The target was a glutathione transferase from the grass family, Poaceae: MAAMKPVLYSAAISSCSYRVRIALSLKGVEYEYRTVEWNDTDYEKINPIKYVPALQDGDILVSDSLAIILYLEDKYPQHPLLPQDLKRKALNLQIANIVCSSIQPLQCYAVIGLIKGKLGPDESLQIVHHYIDKGFRAIEKLLEGCDSKFATGDEVQLADVFLAPQIHAGVTRFDIDMSKYPHLERFYKAYMEIPAFQAARPENQPDAPSLRQ

The starting binder was a nanobody (VHH), numbered sequentially along its chain: EVQVVESGGGLVQPGGSLRLSCAASGFEGDMDFYEVAWYRQAPGNQHERVAIILIFDIIKYRDSVKGRFTISRDNAKNTGYLQMNSLKSEDTAVYYCATTEFDDDYDGLGLVYWGQGTQVTVSS

Predicted complex (target, then binder):
């Protein structure tokens, strides 16, 4: 048997999993899509924190979407997501880290469940809205004067791989008004035209909340 | 084990009304955080979402049904509803309910459960 294709542990609605699906699609890497079952006590052996995504690539097992994508950058150097220019590279990492450190952790189901249980649904939604707005406004400021097709140029880069899933979740699950963020709104429209971003969409995954085949 | 059962489908004349129900059972623990969605599929067409109540009770409708369909739920009965008014022939489809159980104990993975569908036929 030749080298096995990577296994991606994913959930369709997970914005973090969506990031990795985009990266794999952009790089043209075929992978096995694997869901995590609710009562799967074995998943902790794959990822001790039990979140998705996780990637199994031969004897390499890595979780956390940023770590996974940096691994993919080294393993599959086609379609590089980090430019060589130091300033552009730093901006890509900065935007990606705002998304994964300052926005998304406050909207995952585990955190939402805790907050909603303590504060009720209205106040919990206000918290999610607050941190999405804070992060998006910060990114808009970093992009002040930007006229490129995407966040850091005319090619899709790491920042875009993190932005598209965050904007998608904001719009489809939390009713965020993107007209408040003109650069991000423009990029999102461009992302939705890219086949790799379309293929990775939550609605197109085997475990999407659509009917089984 | 969780089970989802749709009911309320049938044959109706154009302009008529139907109320679909989505009864969920077998949930463990607190049900406060689940989502309810209605999908439909006509023969030869792709599945399409008709209406959804999201985790924060945000409601969204497909444009073609806005003003005619109303999604609701009764958490005390673990039942979702789709009131369909002013039905048109293009609403003919098998309608499916999807419910999401919010799983706080398994690191926040949302679990989606599907029913087997109920036929709605709007005959001219």

All structures and effects of substitutions were inferred from computational predictions rather than measured.

The first step, E35V, replaced a CDR1 glutamate that only grazed target Y109. The substitution was predicted to impair binding, so the starting design remained the incumbent. The variant had no reliable pose, and so slight an original contact did not explain the loss.

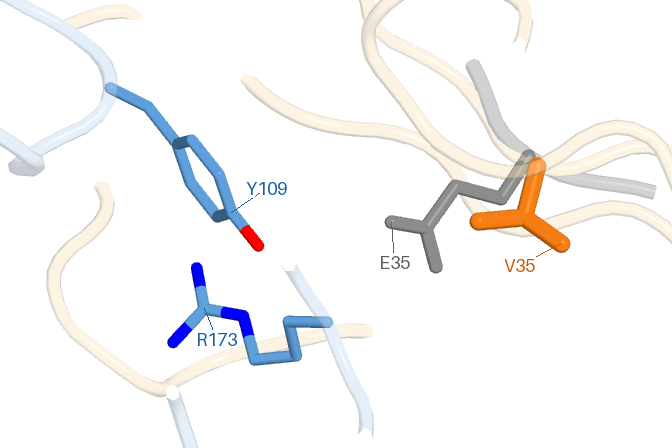
Binder substitution E35V is shown with target Y109 and R173, with the old side chain in gray, the new one in orange and target residues in blue. Only one of the repeated predictions is pictured each time, with dashes for its possible hydrogen bonds; the text counts only contacts that most of the models share.

In CDR2, I58W put tryptophan in place of an isoleucine that rested against target L125, F174 and D175. This variant was expected to be a weaker binder and was discarded. Its placement was uncertain, but the indole ring may have been too large for the space that isoleucine occupied.

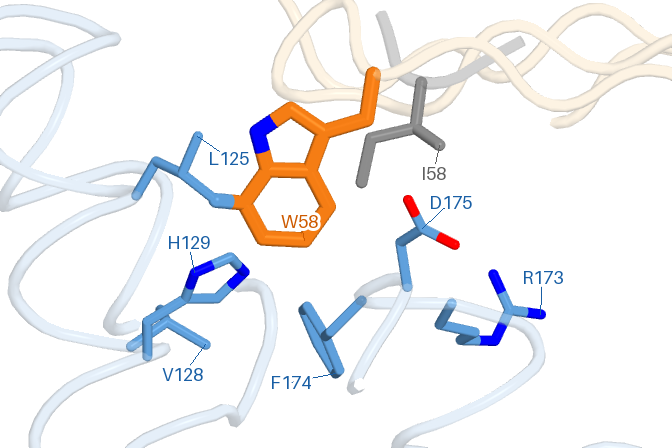
Binder substitution I58W is shown among target L125, V128, F174 and D175.

K60H altered a CDR2 lysine that formed a salt bridge with target D175 and a hydrogen bond to the backbone of target V171. The change was predicted to diminish binding, and lysine stayed. No dependable pose emerged; histidine, being shorter and mostly uncharged at neutral pH, probably could not reproduce those interactions.

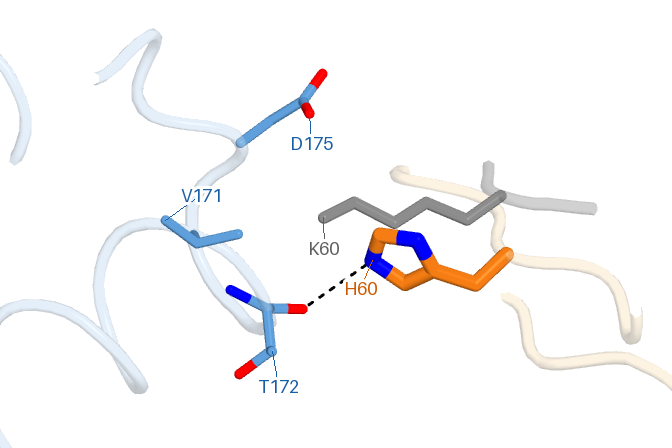
Binder substitution K60H is shown with target V171, T172 and D175.

The next step, L111E, placed an acid in CDR3 where leucine had packed against target W38. It was expected to hurt and was not kept. The new contacts could not be established, although a carboxylate would plausibly be a poor neighbour for the electron-rich ring of W38 and for target E37.

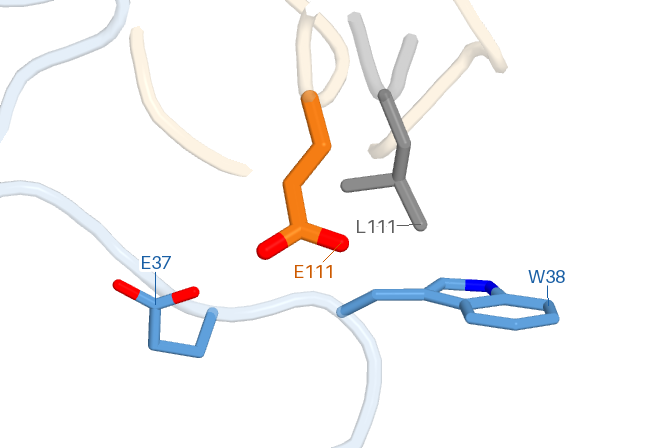
Binder substitution L111E, laid onto the incumbent's pose, is shown with target E37 and W38.

D107E lengthened a CDR3 aspartate lying against target Y51 by one methylene group. Although the charge was conserved, the substitution was predicted to impair binding and was dropped. The variant could not be positioned reliably, but the result suggested that side-chain length mattered here.

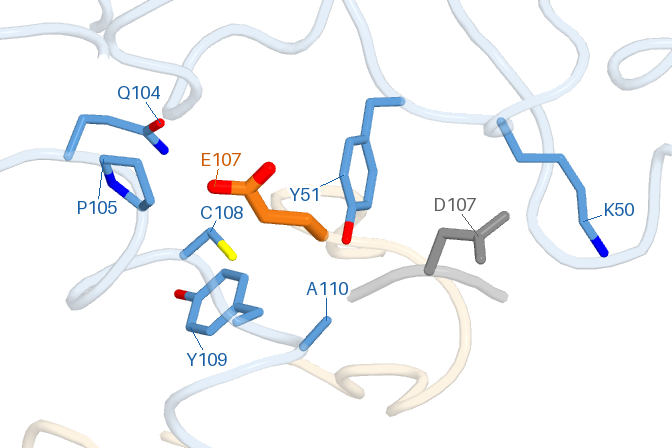
Binder substitution D107E, superimposed on the incumbent's pose, is shown with target Y51, Q104, C108 and Y109.

L111K exchanged the leucine beside target W38 for lysine. This was predicted to improve binding, and the variant became the incumbent. Binder K111 still packed against W38, as the long aliphatic portion of lysine allows. Since glutamate had the opposite effect, the site appeared to prefer positive charge, perhaps because of the aromatic ring, target E37 or the many acids in CDR3 itself.

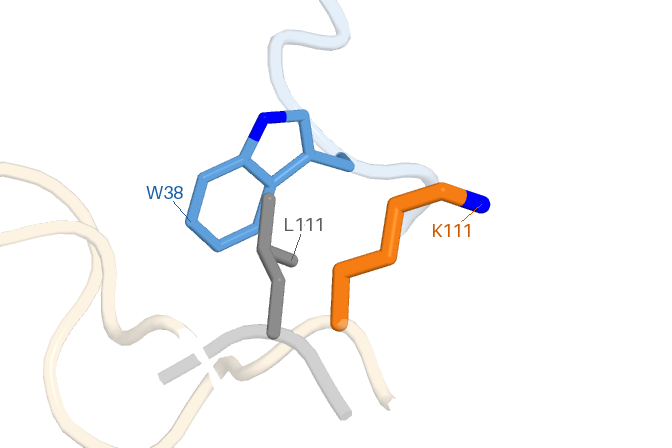
Binder substitution L111K is shown beside target W38.

D107G removed the side chain of a residue that, in the new incumbent, touched target Y51 and C108 and hydrogen-bonded to target Q104 and the backbone of Y109. The variant was expected to be a weaker binder, so aspartate was retained. No trustworthy pose was obtained. Glycine presumably gave up the side-chain interactions and may also have loosened the loop.

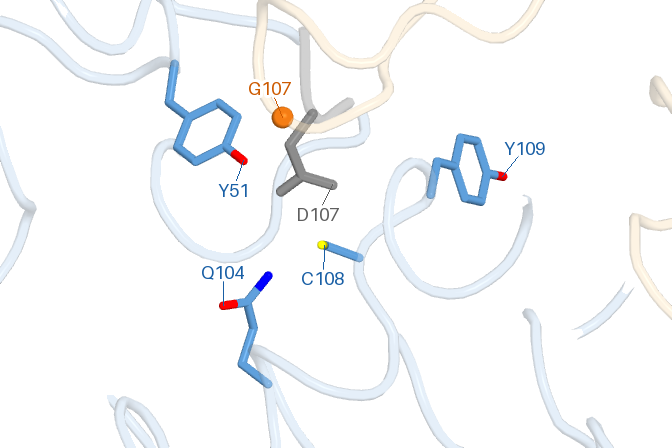
Binder substitution D107G is shown with target Y51, Q104, C108 and Y109.

D103F introduced an aromatic ring where a CDR3 aspartate lay against target W38. It was predicted to diminish binding and was set aside. With the pose unresolved, the cause was unclear, but the position may have suited a small polar residue despite its aromatic neighbour.

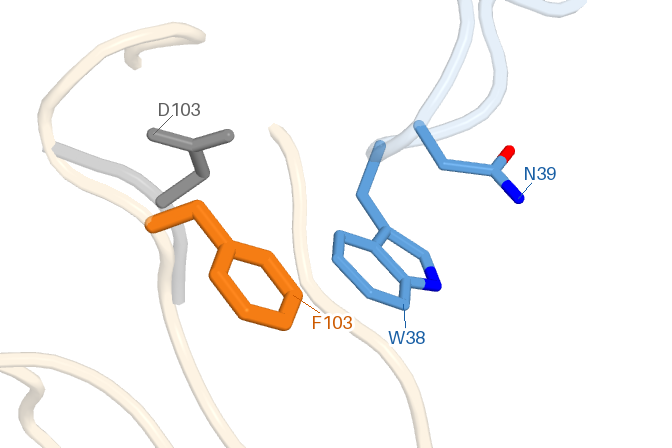
Binder substitution D103F is shown with target W38 and N39.

In CDR2, F56L replaced a phenylalanine that contacted target I112, P121, S124, L125 and F174. The substitution was predicted to boost binding and joined L111K in the incumbent. Leucine kept these partners except P121 and added target K116. Binder D57 now packed against P121, while binder R73 came near K116, a potentially repulsive pairing. The smaller, branched side chain may have let the loop settle more comfortably on this largely hydrophobic patch.

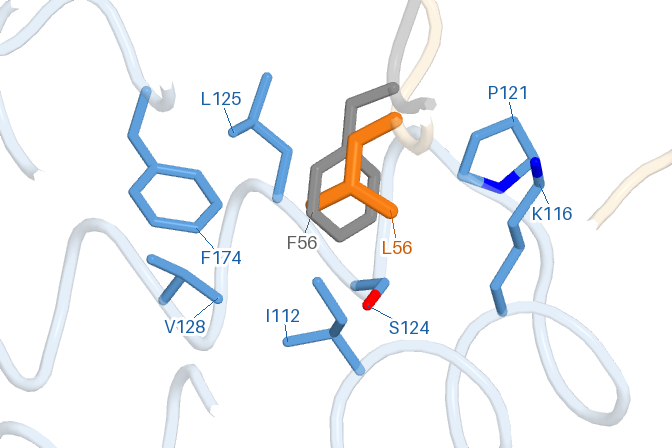
Binder substitution F56L is shown among target I112, K116, P121, S124, L125 and F174.

T100L changed a CDR3 threonine that had no consistent contact with the target. It was expected to leave binding essentially unchanged and was not carried forward. Leucine likewise found no steady partner, which probably accounted for the indifference. A salt bridge appeared between binder D57 and target K116 without evident net benefit.

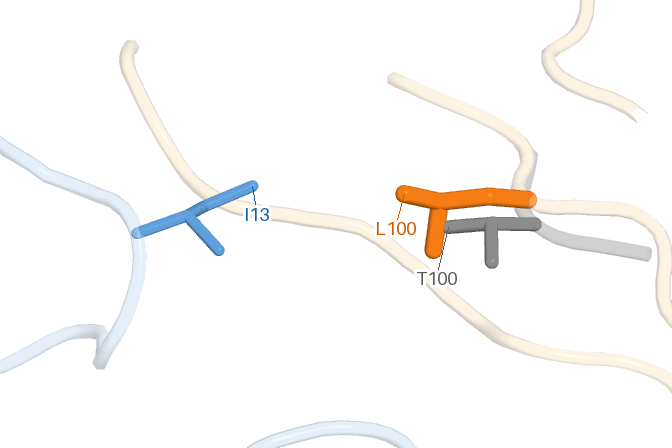
Binder substitution T100L is shown with target I13.

E35L replaced the CDR1 glutamate, which by this stage formed a hydrogen bond with target Y109. The variant was expected to be a much weaker binder, and the incumbent stood. It could not be placed with confidence. Leucine, like valine before it, has no side-chain hydrogen-bond acceptor, and the two results together suggested a need for a polar partner near the tyrosine.

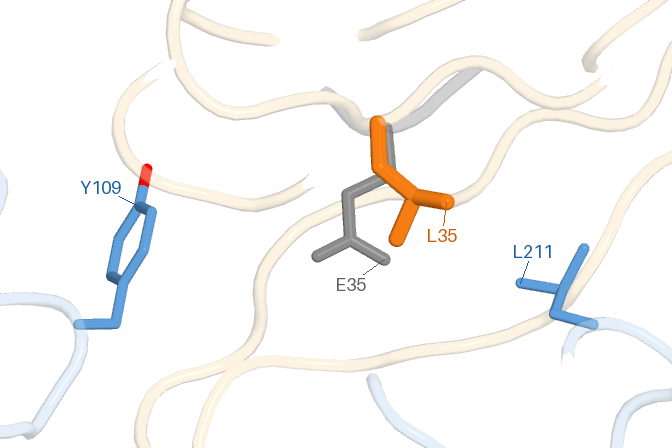
Binder substitution E35L is shown with target Y109 and L211.

The following step combined F102V+D103S+D107T in CDR3. Binder F102 had packed against target I13 and Y109, and D103 against target W38, while D107 touched target C108 and hydrogen-bonded to Q104 and the Y109 backbone. Together, the substitutions were expected to hurt, and none was kept. Valine retained only Y109, serine just brushed target W38 and A110, and threonine lay against target Y51 and C108 without either hydrogen bond. Among other shifts, binder Y106 traded target K50 for W38. Lost hydrogen bonds and thinner packing were plausible causes, although no single substitution could be blamed.

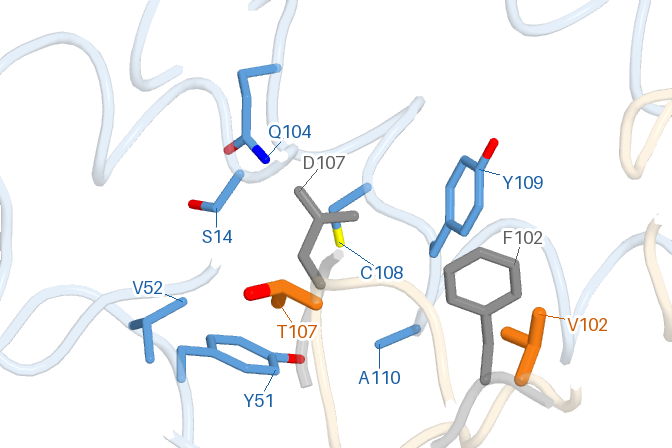
Binder substitutions F102V+D107T are shown with target Y51, Q104, C108, Y109 and A110.

L109V shortened a CDR3 leucine that rested on target V36. This was expected to help, and it entered the incumbent. Binder V109 contacted both V36 and target V52, suggesting that a compact, β-branched side chain fitted this hydrophobic surface more closely.

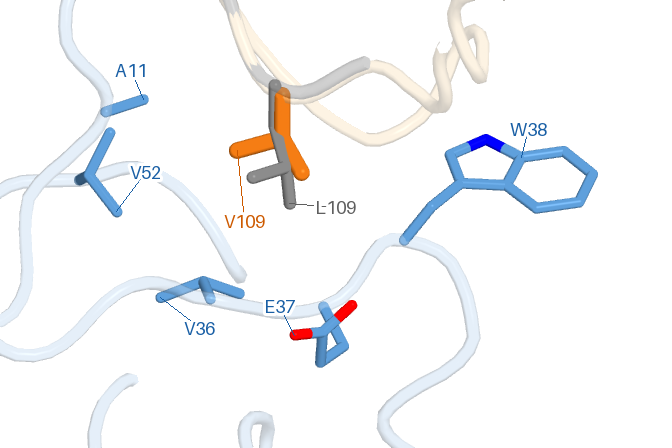
Binder substitution L109V is shown with target A11, V36, W38 and V52.

I58V+D103N+D104F spanned CDR2 and CDR3. Beforehand, binder I58 contacted target L125, F174 and D175, D103 lay against target W38, and D104 scarcely reached target A110. The combination was predicted to improve binding, and all three substitutions were adopted. Valine kept L125 and D175 but lost F174, asparagine hydrogen-bonded to the W38 backbone, and phenylalanine packed against target Y109 and G113. Target K116 also gained a salt bridge with binder D32 and packing from binder F33, while binder E101 gained a backbone hydrogen bond to W38. Asparagine's amide can donate a hydrogen bond where aspartate cannot, and a glycine in a helix leaves room for a ring to approach. Either could have contributed, but the substitutions were not tested separately.

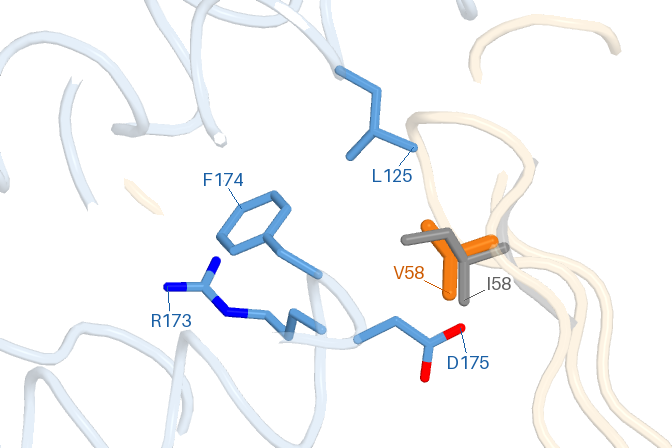
Binder substitution I58V is shown with target L125, R173, F174 and D175.

E35D preserved the charge but shortened the side chain that hydrogen-bonded to target Y109. It was predicted to impair binding, and glutamate was kept. Aspartate only skimmed the tyrosine, probably lacking the reach for that bond. Binder I55 also lost its contact with target I112, and binder Y106 its backbone hydrogen bond with target A110. New contacts from framework residues Q41 and H47 to the target's P209–L211 segment apparently did not compensate.

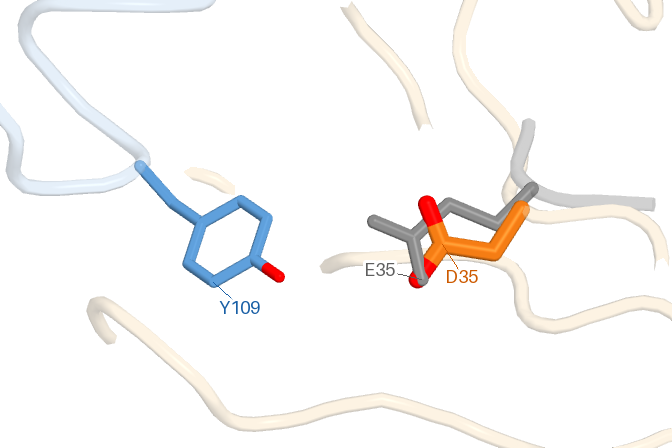
Binder substitution E35D is shown beside target Y109.

The best design overall carried F56L+I58V+D103N+D104F+L109V+L111K. Its interface was modelled with confidence, and it was expected to be a far stronger binder than the starting nanobody.

Its sequence was: EVQVVESGGGLVQPGGSLRLSCAASGFEGDMDFYEVAWYRQAPGNQHERVAIILILDVIKYRDSVKGRFTISRDNAKNTGYLQMNSLKSEDTAVYYCATTEFNFDYDGVGKVYWGQGTQVTVSS

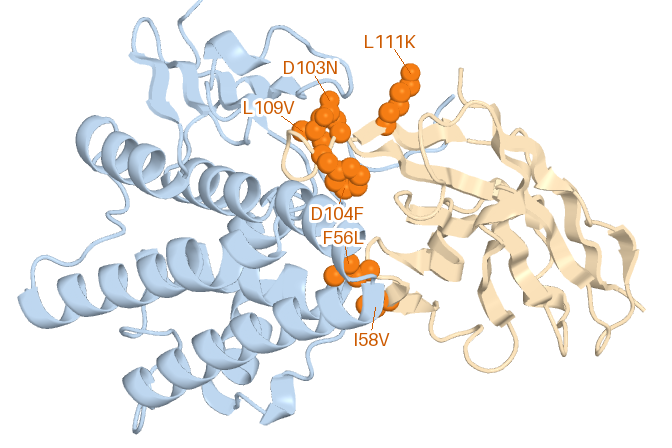
The final complex is shown with the target in pale blue, the binder in pale orange and the side chains that differ from the start as orange spheres.

Taken together, the predictions favoured a binder that surrounded target Y109 with both aromatic packing and precisely sized polar groups. Binder F102 and F104 supplied the rings, although neither position was varied alone. Glutamate at binder position 35 reached the tyrosine, and aspartate at 107 hydrogen-bonded to its backbone and to target Q104. Along the target's V36–W38 loop, the preferred binder residues were a compact valine at 109, a positive lysine at 111 and, within a combined step, a small polar asparagine at 103.

In CDR2, the predictions favoured modest aliphatic side chains beside target L125, with leucine at 56 and isoleucine or valine at 58, together with lysine at 60 to engage target V171 and D175. Binder D32, D57 and D105, which were never varied, offered acidic partners to target K116 and K50. The changes to avoid were bulky aromatics at binder positions 58 and 103, histidine at 60, negative charge at 111, and substitutions that removed the acid or altered its reach at 35 and 107.